Designing a nanobody against a bacterial four-helix bundle protein

How does a binder grip a surface made largely of charged side chains? The site on this bacterial four-helix bundle protein is mostly helical, with acidic and basic residues interspersed among a few nonpolar ones. Covering a charge strips away its water, a cost that suitable polar partners must repay.

Target sequence: MFKFQRLNVWVKAKDYSRELFLIANRLPSSYRFSFADQLIRAGLSITNNIAEGTGRLTSLEQRNFYNMAKGSVYETVNILIVLSEEGFVKSENLDGMVDGADEISKMLTGLINRK

Starting nanobody (VHH): QVQLQESGGGLVQPGGSLRLSCAASGSVSDLFWMGWYRQPPGKQREWVATIARYGGTEYADSVKGRFAISRDNAKNTVYLQMNDLKPEDTAVYYCNADENEELSWGQGTQVTVSS

Predicted complex (target, then binder):
């Protein structure tokens, strides 16, 4: 079992990204080459950066990767808000996703500020 | 292991409403999918509705627009609001949850729609 698999933030980010992929898969074809691709890439970047951070030797390197993961969380929230305004994400689903994103962002901030 | 406890079934007239609840207990921190299935008299169990951790929903065509699934992650509880009930909705309703690719099932609650 790898180090990142024991992190609660990684488990939550995996589930958050899984729901992002479900949303992307439901988008009409006119949205697939821009919004869907960007959403999938940003979602995967969250879990990738967390996992890579746990494999780094120095605290500075680890914090850099956790900060990049946090940035990717913000990117997914931006895309979700835009999709919701276009009618592709119901308001209840947007609210749930934003709550999940906020939780993950706070957990990443805690890891970044850990001494 | 997850334990599921359903409630809210009963006898209702056509056009009426019922709200089913399903409380999850035990190892509930990782529940991504929760949902409802039903088994009409003499028929195979059929899918009704599913909800993802962050609020994404899917419905069987036969219940779209009449049923609404929701969840309260703080209480680890999923709900099924059933409106405009029809005699063909008569069934035993089962809650389920997916924990690490292991399906857990409740014992079922009877819903009877009859004049």
């Amino acid at each position: 079992m790898f180090k990142f698999q024991r992190l609660n933030v990684w488990v939550k980010a995996k589930d958050y990204s899984r729901e992002l992929f479900l949303i992307a898969n439901r988008l009409p074809s006119s949205y697939r080459f821009s919004f869907a691709d960007q959403l999938i890439r940003a979602g995967l970047s969250i879990t990738n950066n967390i996992a890579e951070g746990t494999g780094r030797l120095t605290s500075l390197e680890q914090r850099n990767f956790y900060n990049m993961a946090k940035g990717s969380v913000y990117e997914t929230v931006n895309i979700l808000i835009v999709l919701s305004e276009e009618g592709f994400v119901k308001s209840e689903n947007l609210d749930g996703m934003v709550d999940g994103a906020d939780e993950i962002s706070k957990m990443l901030t805690g890891l970044i500020n850990r001494k | 292991q997850v334990q599921l406890q359903e409630s809210g079934g009963g006898l209702v007239q056509p056009g009426g409403s019922l709200r089913l609840s399903c409380a999850a207990s035990g190892s509930v921190s990782d529940l991504f999918w929760m949902g409802w299935y039903r088994q009409p008299p003499g028929k195979q169990r059929e899918w009704v509705a599913t909800i993802a951790r962050y609020g994404g929903t899917e419905y069987a065509d036969s219940v779209k627009g009449r049923f609404a699934i929701s969840r309260d992650n703080a209480k680890n509880t999923v709900y099924l609001q059933m409106n405009d009930l029809k005699p063909e909705d008569t069934a035993v309703y089962y809650c389920n949850a997916d924990e690490n690719e292991e399906l857990s099932w409740g014992q079922g609650t009877q819903v009877t729609v009859s004049s």

Both chains are numbered sequentially, without an antibody numbering scheme. However reasonable they look, all structures and binding effects here come from calculation, and none from experiment. Each candidate carries replacements in the nanobody's binding loops, the CDRs, and is compared with the incumbent, the best design so far. The first incumbent is the starting nanobody, which has no reliable modelled position on the target.

1. What does F32→R/R53→S do, adding a positive charge to CDR1 and removing one from CDR2? Result: The pair is predicted to be deleterious. Neither this candidate nor the incumbent docks convincingly, so there are no contacts to explain the difference.

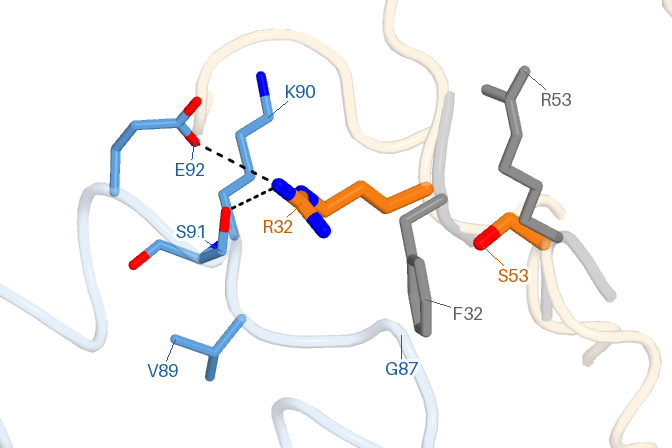
F32→R/R53→S near target K90 and E92, with the old binder laid onto the new pose; in the close-ups, old side chains are gray, new ones orange and target residues blue. Throughout, dashed lines are the polar contacts of just the one model drawn; the text counts only contacts that most of the models share.

2. How do the same positions respond to the aromatic replacements F32→Y/R53→F? Result: The calculation disfavors them. The binding position remains uncertain, leaving the cause open, and the starting design stays the incumbent.

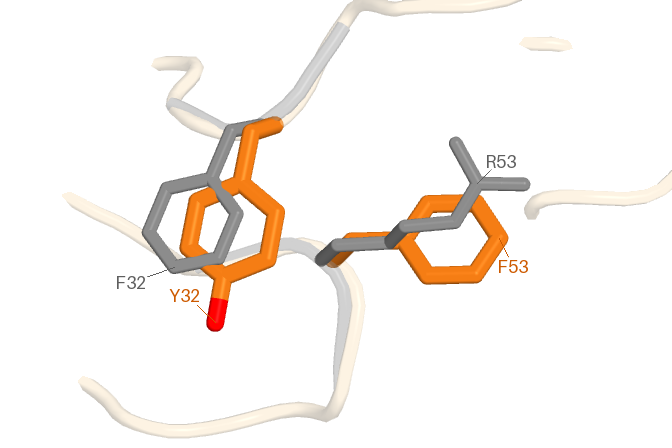
F32→Y/R53→F, with the old binder laid onto the new pose and no target residue near enough to draw.

3. What about D30→R/R53→K, which reverses a charge in CDR1 and keeps one in CDR2? Result: This is expected to help, and the candidate becomes the incumbent. A defined pose appears. Binder K53 lies against target D15 and forms a salt bridge with it, while binder R30 rests on target V11, though close to the like charge of K14. Positive side chains plausibly suit the neighborhood of D15, but the replacements arrive together and share the credit.

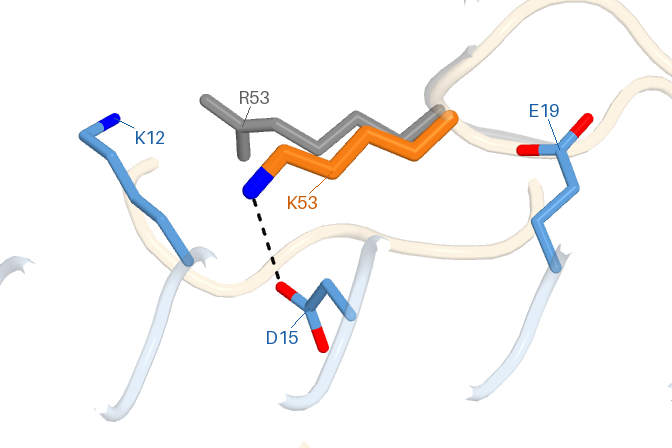
R53→K with target K12, D15 and E19.

4. What follows from L31→I/A52→V, which puts a β-branched side chain into both CDR1 and CDR2? Result: The modelled interaction gets much weaker. In the incumbent, L31 has no persistent contact and A52 sits against target E19; the candidate has no dependable pose. Branching next to the backbone can alter a loop's shape, but these contacts do not identify which replacement is responsible.

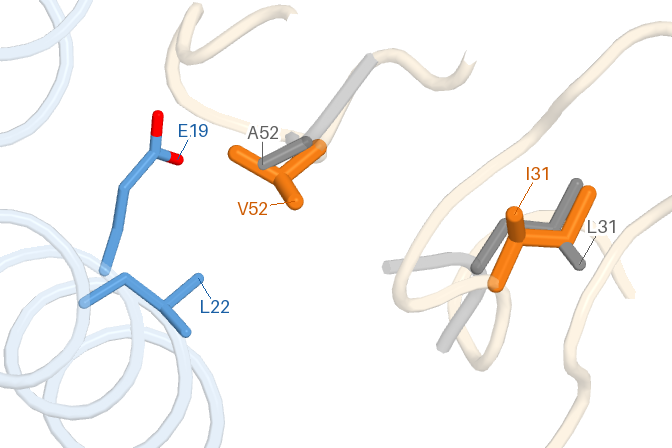
A52→V/L31→I laid onto the earlier design's pose, with target E19 and L22.

5. How does CDR2 fare with the leucines of G56→L/E58→L? Result: The calculation favors them, and both are carried forward. Binder G56 offered only a backbone hydrogen bond to target E19. L56 keeps that bond and adds packing against E19, L22, I23 and R26. Binder L58 gives up the salt bridge that E58 made with R26 and leans on that arginine instead. The added nonpolar contact probably outweighs an exposed ion pair, which water weakens anyway.

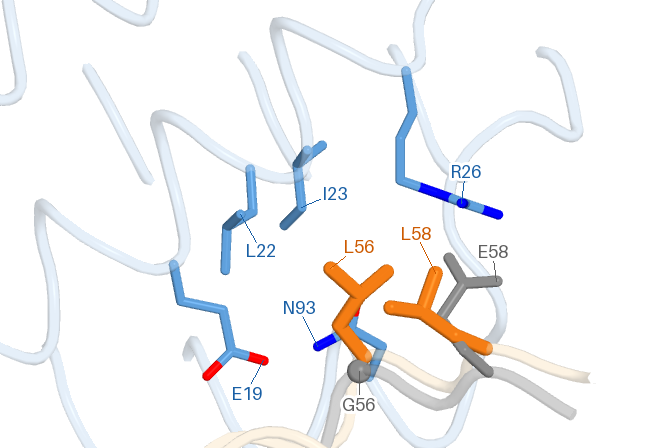
G56→L/E58→L with target E19, L22, I23, R26 and N93.

6. What happens with K53→E/Y54→F, a charge reversal beside the removal of a hydroxyl? Result: The pair is expected to hurt badly, and the pose becomes uncertain. Binder K53 pairs with target D15 and hydrogen-bonds to E19 through its backbone, so a glutamate here would likely be repelled by both acids. Binder Y54 nestles among target D15, Y16, E19, G96, M97 and G100, with backbone hydrogen bonds to E19 and N93. Whether its hydroxyl matters cannot be separated from the charge reversal.

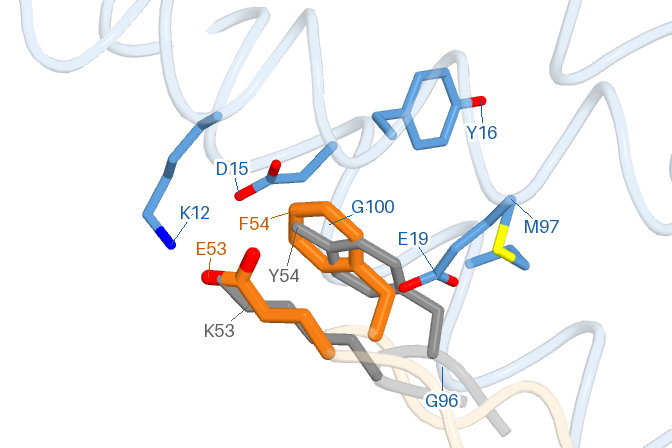
Y54→F/K53→E with target D15, Y16, E19, G96, M97 and G100.

7. What is the effect of shortening neighboring CDR2 side chains through L56→G/T57→A? Result: It is predicted to be strongly deleterious. Binder T57 only grazes target R26 and K90, whereas L56 covers the patch around L22 and I23. Losing the leucine is the likelier reason that the pose is no longer secure, although an earlier incumbent did dock with G56.

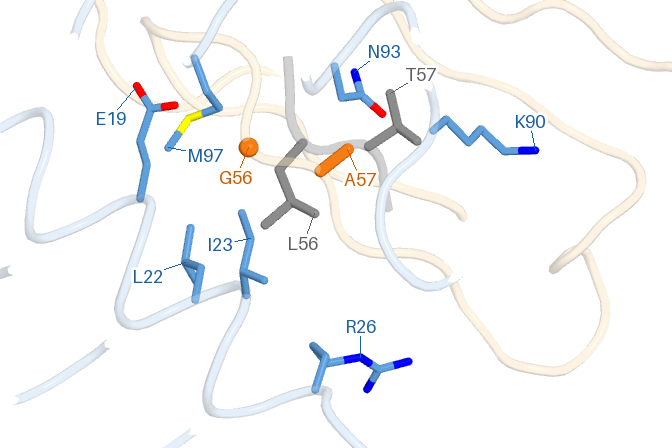
L56→G/T57→A with target E19, L22, I23, R26 and K90.

8. And A52→D/L58→I, an acid and a leucine isomer in CDR2? Result: The calculation heavily disfavors this candidate, which finds no trustworthy pose. Binder A52 touches target E19, so aspartate would probably press one carboxylate against another. Isoleucine might also fit target R26 differently from L58.

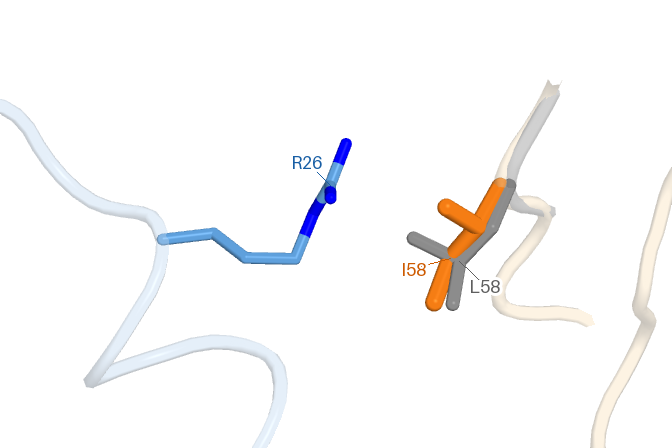
L58→I laid onto the earlier design's pose, with target R26.

9. Suppose CDR2 receives the nonpolar set A52→V/Y54→L/L56→M? Result: Predicted binding weakens sharply, and the placement is unreliable. All these positions contact target E19 in the incumbent. Leucine lacks the flat ring that Y54 lays against target Y16 and M97, and methionine is more flexible than L56. Shape may therefore count for more than hydrophobicity alone.

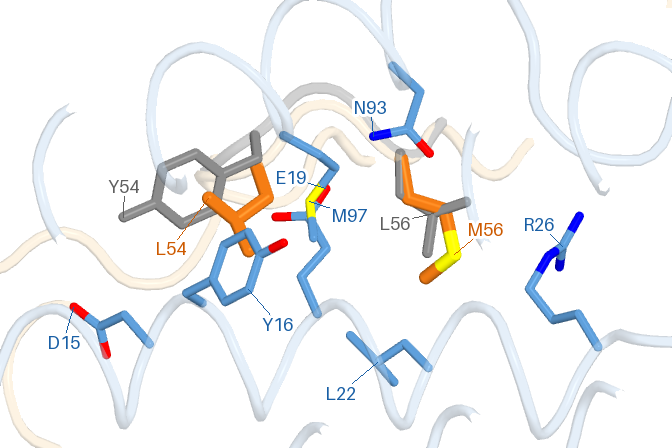
Y54→L/L56→M laid onto the earlier design's pose, with target Y16, E19, L22 and M97.

10. What comes of enlarging residues in CDR1 and CDR2 with F32→Y/G55→I/T57→L? Result: A large deleterious effect is predicted, with no convincing pose. Binder F32 lies across target D15, R18, E19 and L22, while T57 makes only glancing contact. Binder G55 hydrogen-bonds to E19 through its backbone, and isoleucine could crowd that approach or resist a turn that glycine permits.

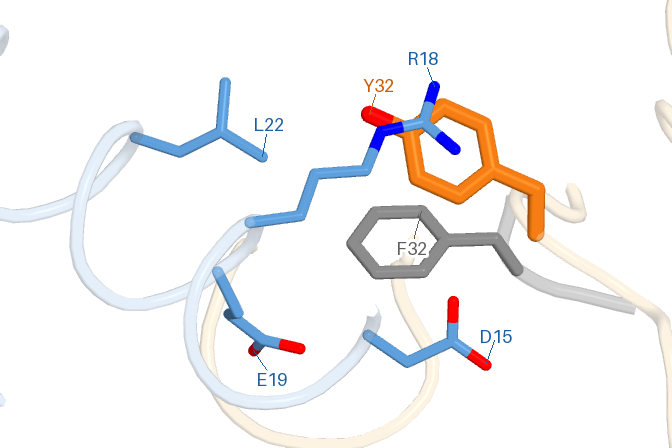
F32→Y laid onto the earlier design's pose, with target D15, R18, E19 and L22.

11. What if the bulk is redistributed by F32→L/A52→G/L56→F? Result: This is expected to hurt considerably. In the incumbent, all three binder residues pack against target E19, and F32 and L56 also reach L22. Shrinking two while enlarging the third plausibly spoils their joint fit, and the candidate cannot be placed with confidence.

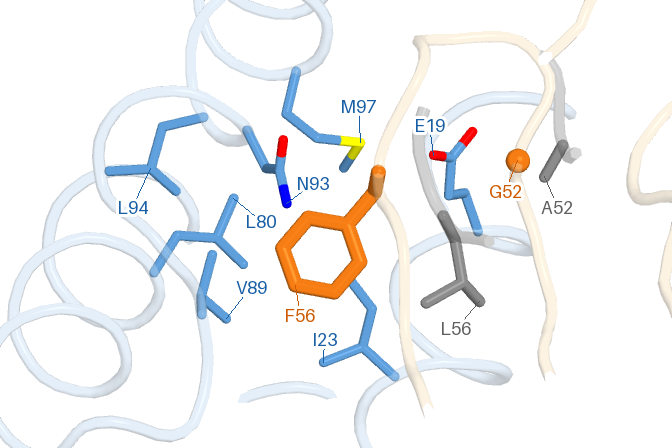
L56→F/A52→G with target E19, I23, N93 and M97.

12. How does F32→A/K53→R compare, trimming a ring and restoring the original arginine? Result: The modelled interaction becomes far weaker and the pose doubtful. Alanine cannot span the target surface from D15 to L22 as F32 does. Arginine keeps the charge that K53 presents to D15, but it was also present in the poorly docked starting design, so either replacement could contribute.

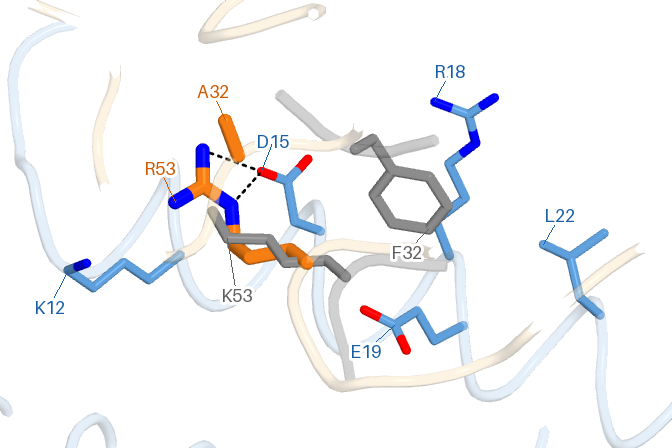
K53→R/F32→A with target D15, R18, E19 and L22.

13. Where does S29→T/W33→Y/A52→V lead, with changes in CDR1 and CDR2? Result: The set is predicted to be beneficial and gives a new incumbent. Binder V52 keeps alanine's contact with target E19 and extends to L22. Binder W33 touched L22, but Y33 has no lasting contact, and neither has S29 or T29. Binder L56 also loses touch with target R26. Valine may be using room vacated by tryptophan, which would fit its poor showing alongside W33 in candidates 4 and 9, though those carried other replacements too.

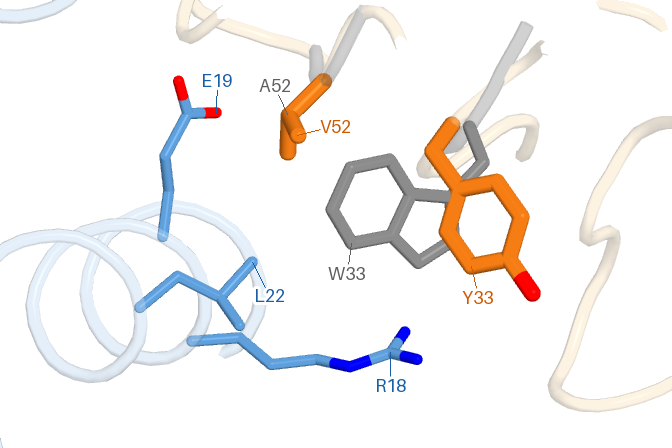
A52→V/W33→Y with target R18, E19 and L22.

14. What do smaller residues do at the aromatic positions, as in F32→G/Y54→H? Result: They are strongly disfavored by the calculation, and no clear pose survives. Glycine removes all the side-chain packing of F32 on the target helix bearing R18 and L22. Histidine, smaller and more polar than Y54, may fill the space by target Y16, G96 and M97 less well.

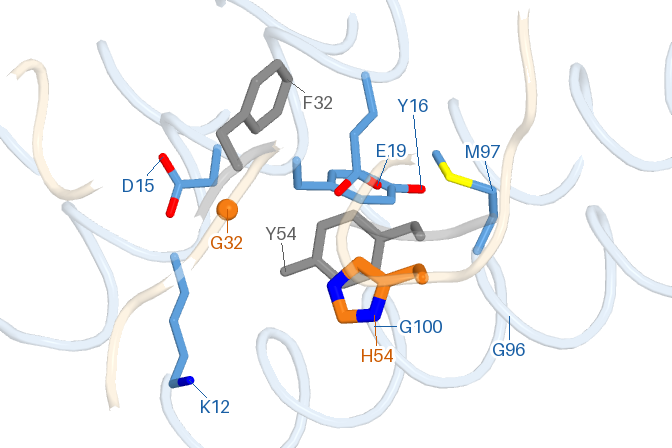
Y54→H/F32→G with target D15, Y16, E19, G96, M97 and G100.

15. How about G55→Y/L56→K, a ring and a positive charge in CDR2? Result: Modelled binding falls steeply, leaving the pose unresolved. Binder G55 and L56 both make backbone hydrogen bonds to target E19. Although lysine might seem a natural partner for that acid, it would bring charge to where leucine covers L22 and I23. Tyrosine at 55 may also obstruct the backbone's close approach.

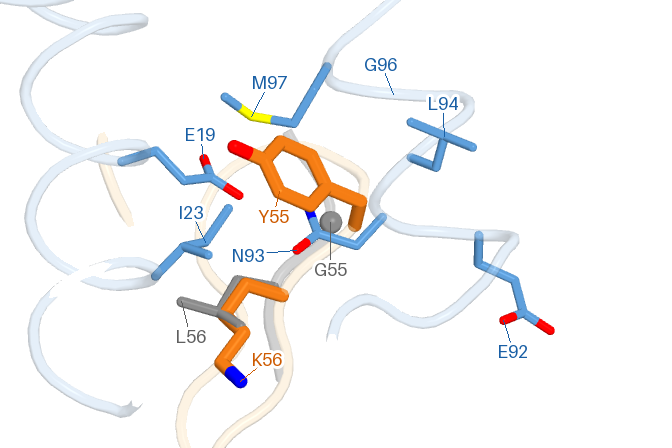
L56→K/G55→Y laid onto the earlier design's pose, with target E19, I23, N93 and M97.

16. What does T57→E/E101→D bring, adding an acid to CDR2 and shortening one in CDR3? Result: The modelled interaction gets stronger, and this candidate takes over as incumbent. Binder T57 only brushed target K90, whereas E57 forms a salt bridge with it. Binder E101 had no stable partner, but D101 pairs with target K14 and R18, suggesting that reach matters as well as charge. Elsewhere, binder R30 gains packing and a salt bridge with target D15, while Y54 stops packing on it.

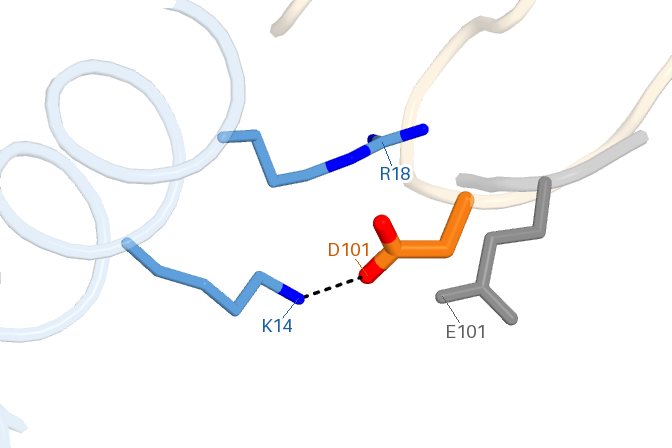
E101→D with target K14 and R18.

17. What is the outcome of Y54→M/L58→A in CDR2? Result: The pair is expected to do substantial harm, and confidence in the pose is lost. A flexible methionine probably cannot reproduce the fit of Y54 between target Y16 and the helix carrying G96, M97 and G100. Alanine would also forfeit much of the contact between L58 and target R26.

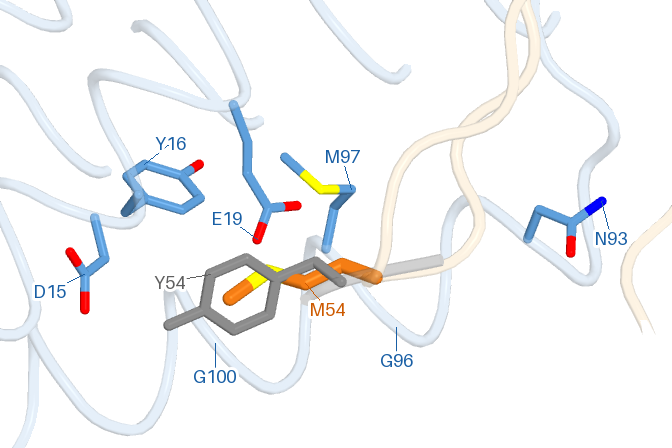
Y54→M with target Y16, E19, N93, G96, M97 and G100.

The best design overall is candidate 16, which has a confidently modelled interface and is predicted to bind far better than the start. It carries S29→T/D30→R/W33→Y/A52→V/R53→K/G56→L/T57→E/E58→L/E101→D.

Final sequence: QVQLQESGGGLVQPGGSLRLSCAASGSVTRLFYMGWYRQPPGKQREWVATIVKYGLELYADSVKGRFAISRDNAKNTVYLQMNDLKPEDTAVYYCNADENDELSWGQGTQVTVSS

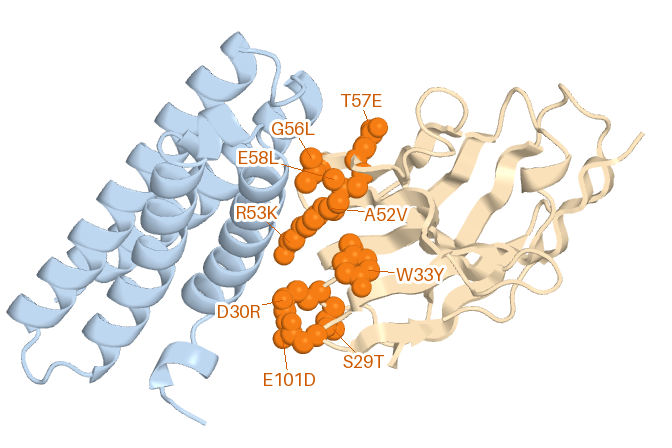
The whole final complex, with the target pale blue, the binder pale orange and side chains that differ from the start as orange spheres.

What, then, does this target want? The predictions favor a CDR2 whose backbone, from binder K53 to L56, hydrogen-bonds to target E19, with glycine kept at 55. Around it they favor closely fitted packing: F32 across the helix by R18 and L22, Y54 between Y16 and M97, L56 on L22 and I23, L58 on R26, and V52 on E19 and L22 when accompanied by Y33.

At the rim, they favor complementary charges: binder R30 and K53 toward target D15, E57 toward K90, D98 toward R18, and D101 toward K14 and R18. Like charges remain close where binder R30 approaches target K14 and framework K64 approaches R26.

The calculations disfavor candidates with acids at binder 52 or 53, bulk at 55, a lost ring at 32, or substitutes for Y54, L56 and L58. Because replacements always came in groups, each of these preferences is an inference.